# Side-chain replacements in a minibinder against a Savagea serpentis restriction endonuclease

The starting design was a helical minibinder of 69 residues, modelled against a restriction endonuclease from Savagea serpentis, or possibly one domain of it. All structures and effects described here were computed, and none was measured.

Target sequence: MDMGMDQVDQMSGREFEEWVAQLYRKLGYTVQLTPQSNDFGADLIVKREGKMSAIQTKRYKNKVGVKAVQEIVAAKPHYKAHEAFVVTNNYFTAPAQKLAKANGVILIDRDGIMKMHRTIKK

Starting binder: MSFLARKIKENLKVLDTFLETGDFKTYKKKALKILKELRDNGYENDPVYKALRKVILAYIKIAEEELAQ

The binder's first helix ran from a target loop, where A5 and I8 lay against target F40 and K9 paired with target D39, to a target helix, where L12 met target Q70 and D16 met target K67. From the second helix, Y27 hydrogen-bonded to target Q70. The third helix placed V48 and A51 against target P77, and V55, Y59 and I62 over a largely hydrophobic surface around target L99.

Each trial was built on and compared with the best design so far, called the reference.

## Trial 1: M1→K/L52→F

Binder M1 rested against target D39, while L52 had no steady target partner. With both replaced, the design was expected to be a stronger binder and became the reference. K1 only grazed target N38, and F52 made no lasting contact. The contacts did not explain the gain, which could not be assigned to either replacement.

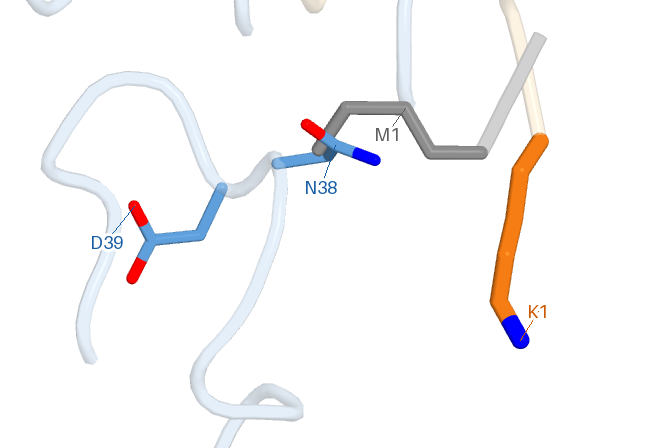
M1→K beside target N38 and D39, with the old side chain in gray, the new one in orange and target residues in blue. The close-ups each come from a single predicted structure, whose polar contacts are dashed; some don't hold up in repeat predictions, and the text doesn't count them.

## Trial 2: A51→Y/K54→R/Y59→F

In the third helix, A51 sat against target V73 and P77, K54 brushed target A102 and N103, and Y59 covered target V66 and L99. The combination was expected to reduce affinity sharply and was discarded. Y51 and F59 kept the old packing partners, Y51 and R54 hydrogen-bonded to target N103, and R54 also reached the backbone of target A102. Binder Y27, however, lost its bond to target Q70. A tyrosine in a space suited to alanine may have shifted the helices, though it was not tested alone.

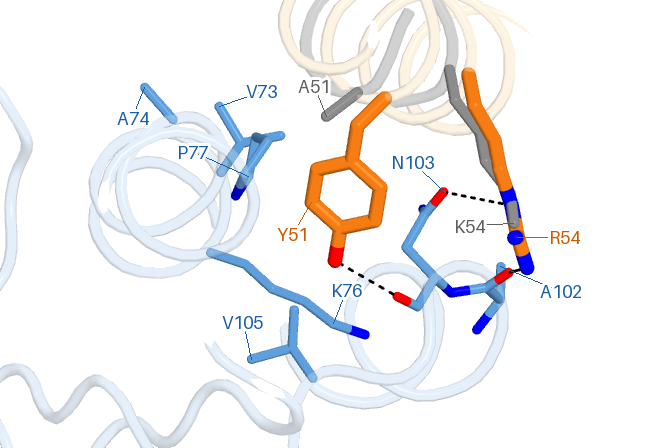
A51→Y and K54→R near target V73, P77, A102 and N103.

## Trial 3: A5→P

Binder A5 lay against target F40. Proline there was expected to leave affinity about the same, so the reference stood. P5 touched both target F40 and H78. It was probably tolerated because the first turn of a helix has little need of the backbone NH that proline lacks.

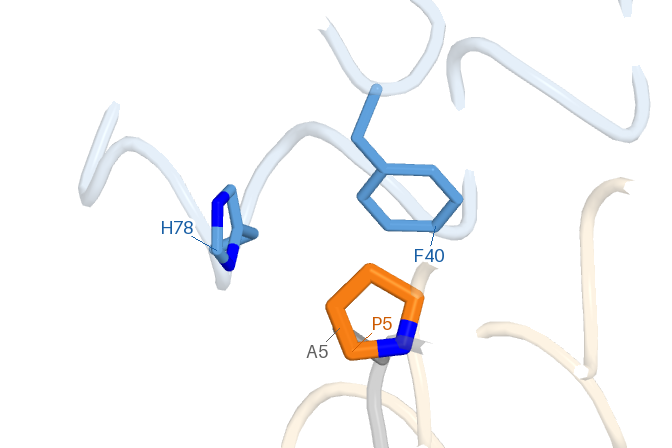
A5→P next to target F40 and H78.

## Trial 4: A58→D

Binder A58 made only glancing contact with target L99, A102 and N103. The aspartate variant was expected to be a stronger binder and took over as the reference. D58 accepted a hydrogen bond from target N103, while binder V55 lost its backbone bond to that residue. Farther away, binder R6 bonded to target N38 and K9 regained its salt bridge with target D39. This lone replacement plausibly helped by giving the asparagine amide a polar partner at the rim of the hydrophobic surface.

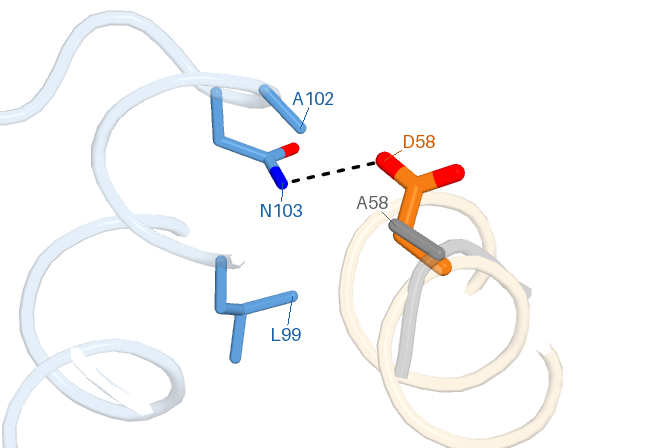
A58→D beside target L99, A102 and N103.

## Trial 5: R6→K/D16→E

Binder R6 hydrogen-bonded to target N38 and the backbone of target S37, and D16 lay against target K67. No appreciable change in affinity was expected from these charge-preserving replacements, and neither was kept. K6 had no stable partner, whereas the longer E16 formed a salt bridge with target K67. The changes may have offset each other, or both may have mattered little.

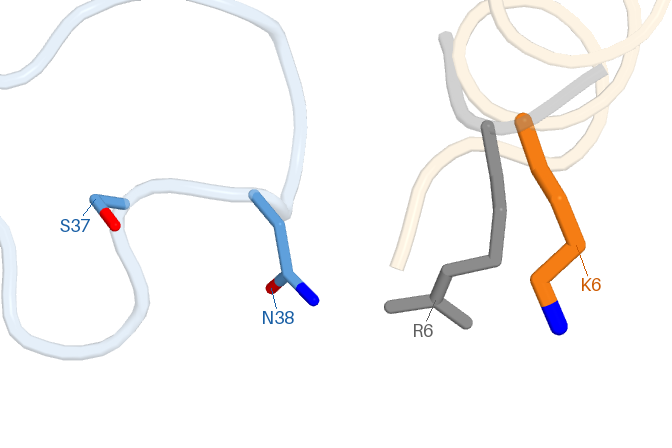
R6→K near target S37 and N38.

## Trial 6: R6→Y/I8→M

This trial again replaced binder R6, the partner of target S37 and N38, along with I8, which lightly touched target A74. The result was expected to be a weaker binder and was set aside. Y6 made no steady contact and M8 lay against target F40, while the binder's A5 left target H78 and its K54 lost a bond to target N103. Since the arginine's bonds had also vanished in trial 5 without net cost, their loss alone seemed an unlikely cause.

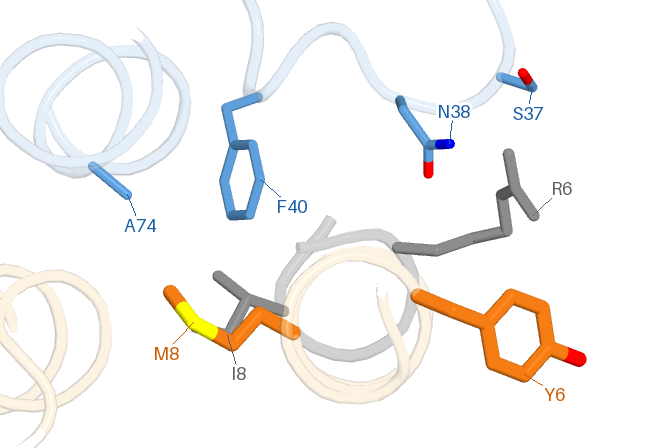
R6→Y and I8→M with target S37, N38, F40 and A74.

## Trial 7: Y27→L/P47→M

Binder Y27 hydrogen-bonded to target Q70, and P47 skimmed target P77. Expected affinity stayed roughly level, leaving the reference in place. L27 no longer held the target, and M47 remained peripheral. Binder N11 now bonded to target Q70, which may have compensated for the missing tyrosine hydroxyl.

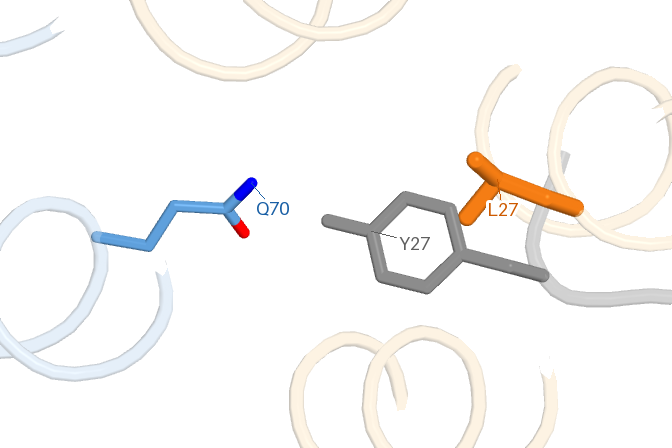
Y27→L facing target Q70.

## Trial 8: R6→D/E66→R

Charges were reversed at binder R6, bonded to target S37 and N38, and at E66, at the fringe of target P95 and K98. The variant was expected to bind about as well as the reference and was not adopted. D6 lost the loop contacts, R66 settled against target P95, and binder D16 gained a salt bridge with target K67. Both replaced positions probably lay near solvent, where either charge could be accommodated.

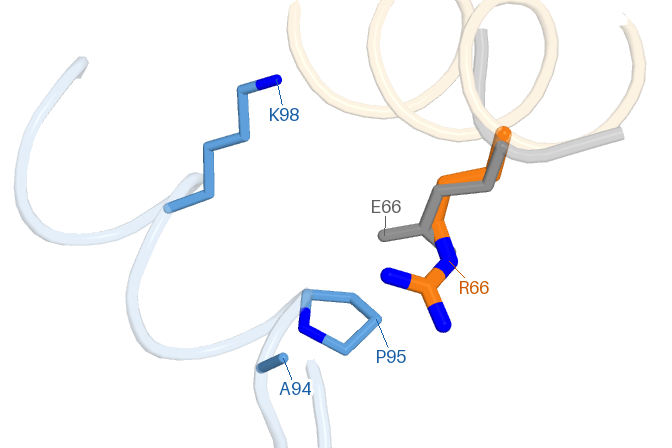
E66→R near target A94, P95 and K98.

## Trial 9: K13→M/D16→Q

Binder K13 and D16 both faced target K67, the lysine only marginally. Making them neutral was expected to reduce affinity, and the reference was retained. M13 had no steady contact, and Q16 still lay against target K67 but offered no opposite charge. Binder R6 and K9 also lost their polar links to target N38 and D39. Removing the acid may have loosened the first helix, although K13→M could equally have contributed.

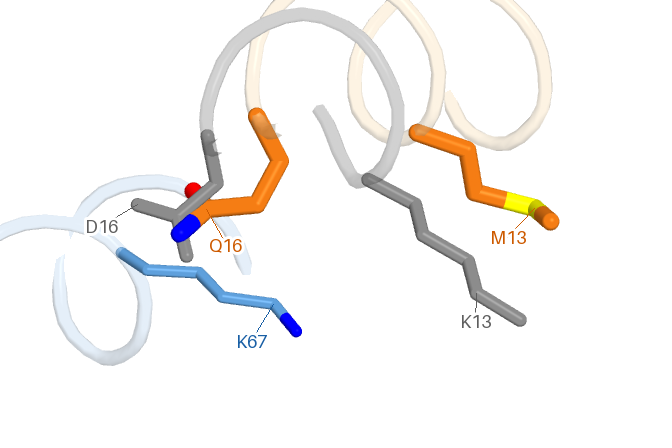
D16→Q and K13→M beside target K67.

## Trial 10: A5→V/L19→M/Y59→F

Binder A5 touched target F40 and H78, L19 grazed target V66, and Y59 covered target V66 and L99. Together the replacements were expected to make little difference to affinity, and none was carried forward. V5 and F59 kept the same partners, while M19 had none. Position 59 apparently worked through its ring rather than its hydroxyl, making Y59→F a less likely source of the large drop in trial 2.

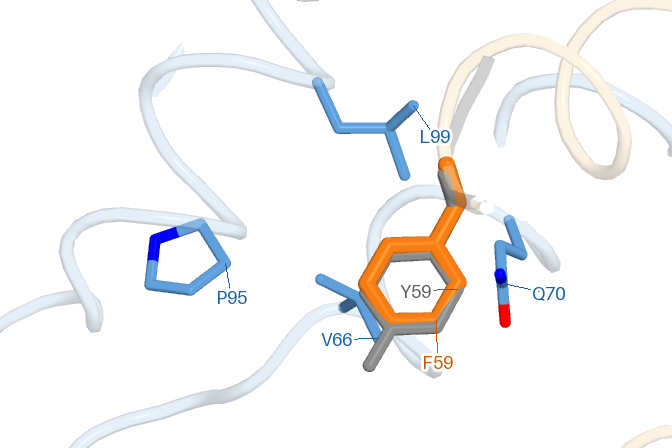
Y59→F among target V66, Q70, P95 and L99.

## Trial 11: Y27→H/E66→M

Binder Y27 supplied a hydrogen bond to target Q70, and E66 lay at the edge of target P95 and K98. A weaker binder was expected from this pair, so it was dropped. H27 made no lasting contact, M66 leaned on target P95, and binder R6 and K9 lost their links to target N38 and D39. Binder N11 bonded to target Q70, as in trial 7, so the lost tyrosine bond did not by itself explain the decline. Histidine may have fitted the binder's own fold less well than tyrosine or leucine.

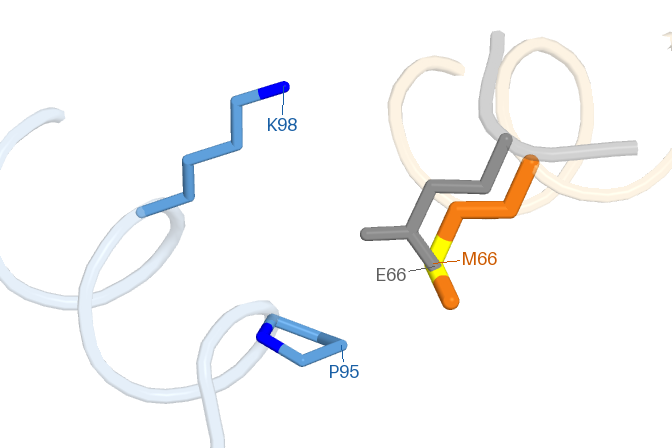
E66→M next to target P95 and K98.

## Trial 12: D16→W/A51→L

Binder D16 met target K67, and A51 nestled against target V73 and P77. Enlarging both was expected to reduce affinity, and the reference was unchanged. W16 stayed against target K67, but L51 kept only target P77, and binder A5 slipped from target F40 and H78 toward D39. The result echoed the added bulk at position 51 in trial 2 and the loss of charge at position 16 in trial 9, and either could have been responsible.

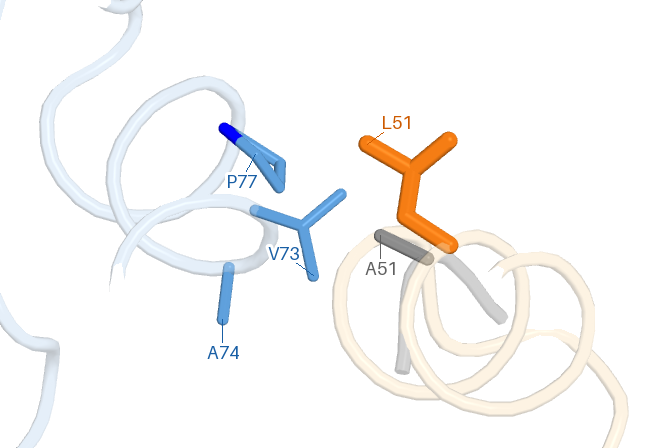
A51→L by target V73, A74 and P77.

## Trial 13: K54→E/V55→L

Binder K54 hydrogen-bonded to target N103 and the backbone of target A102, while V55 sat among target Q70, V73, L99 and N103. This design was expected to be a much weaker binder and was rejected. E54 barely reached target N103. L55 kept the valine's neighbours and added a backbone bond to target N103, but binder A51 lost target V73. Glutamate cannot donate a hydrogen bond to a backbone carbonyl, and leucine may have crowded the central site; the two effects were not separated.

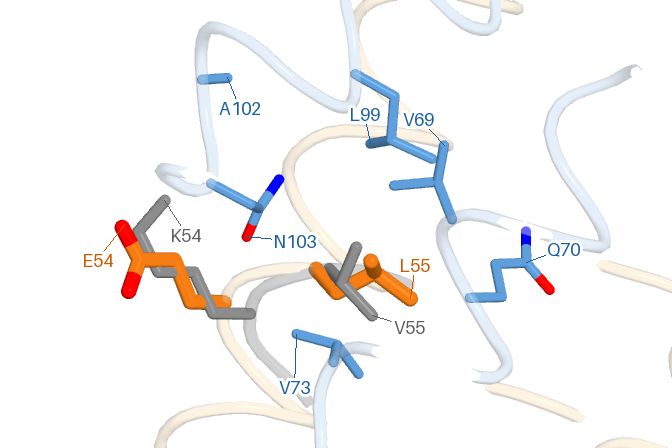
V55→L and K54→E amid target Q70, V73, L99, A102 and N103.

## Trial 14: R6→W/K13→R/I62→L

Binder R6 bonded to target S37 and N38, K13 brushed target K67, and I62 rested on target P95, K98 and L99. Affinity was expected to remain similar, and the reference stayed. W6 found target F40, R13 remained marginal, and L62 kept target K98 and L99 but not P95. Preserving an aliphatic side chain over target L99 was probably sufficient.

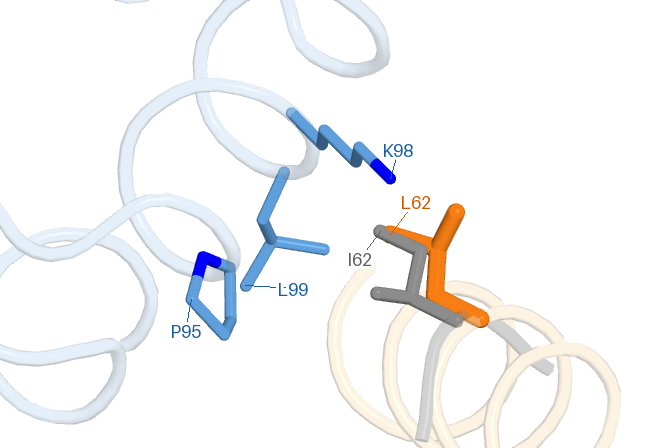
I62→L against target P95, K98 and L99.

## Trial 15: K1→M/A5→P/N11→S

Binder K1 grazed target H78, A5 touched target F40 and H78, and N11 had no steady partner. These replacements were expected to enhance affinity, and the design became the reference. The restored M1 lay against target N38 and F40 and made a backbone hydrogen bond with N38. P5 kept the alanine's partners, and S11 made no stable contact. Proline had been neutral alone, and methionine had been removed in the favourable trial 1, so any benefit from this closer fit to the loop probably depended on context.

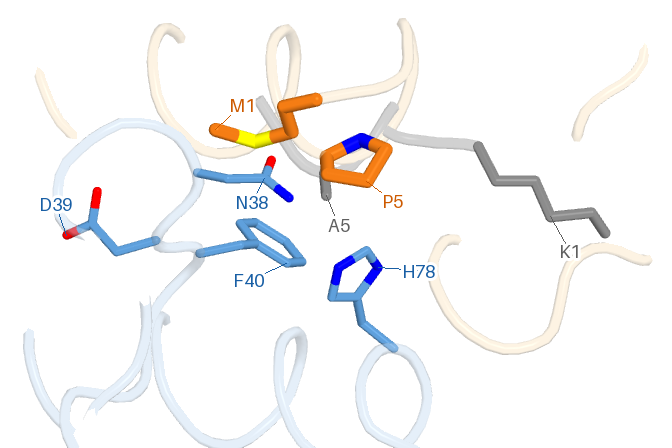
A5→P and K1→M with target N38, D39, F40 and H78.

## Trial 16: P5→R/L19→M/F52→Q

Binder P5 lay against target F40 and H78, while L19 and F52 lightly touched target V66 and A74, respectively. The variant was expected to bind more weakly and was not kept. R5 hydrogen-bonded to target H78, M19 spread over target V66, K67 and Q70, and Q52 bonded to the backbone of target Q70. Meanwhile binder I8 left target F40, L12 left target Q70, and M1 lost its bond to target N38. The new polar contacts may have come at the expense of the first helix's seating.

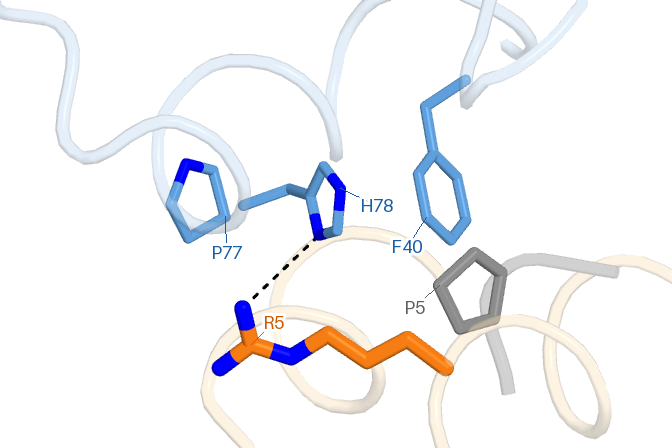
P5→R near target F40, P77 and H78.

## The final design

The best design came from trial 15. It differed from the start by A5→P/N11→S/L52→F/A58→D and was expected to be a much stronger binder, with a confidently predicted interface.

Final binder: MSFLPRKIKESLKVLDTFLETGDFKTYKKKALKILKELRDNGYENDPVYKAFRKVILDYIKIAEEELAQ

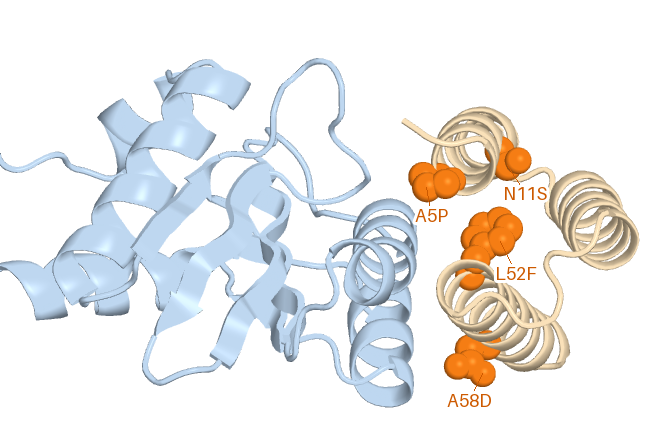
The final complex, with the target in pale blue, the binder in pale orange and side chains that differ from the start as orange spheres.

## What the predictions favor

The predictions favored a compact hydrophobic face on the binder's third helix: V48 and a small A51 against target P77, V55 between target V73 and L99, an aromatic ring at 59 over target V66 and L99, and an aliphatic residue at 62. Beside it, target N103 was best served by polar partners, the donor K54 and the acceptor D58. A58→D was the only replacement shown to help on its own.

On the first helix, the favored arrangement surrounded target F40 with M1, a compact nonpolar residue at 5, and I8. It also placed K9 by target D39, L12 on target Q70 and an acid at 16 opposite target K67. Binder position 6 accepted varied side chains, and the bond from Y27 to target Q70 appeared replaceable.

The changes to avoid, each seen only in combination, were added bulk at binder positions 51 or 55, an acid at 54, loss of the acid at 16, and large or polar replacements that unseat the first helix. Additional hydrogen bonds did not by themselves raise predicted affinity.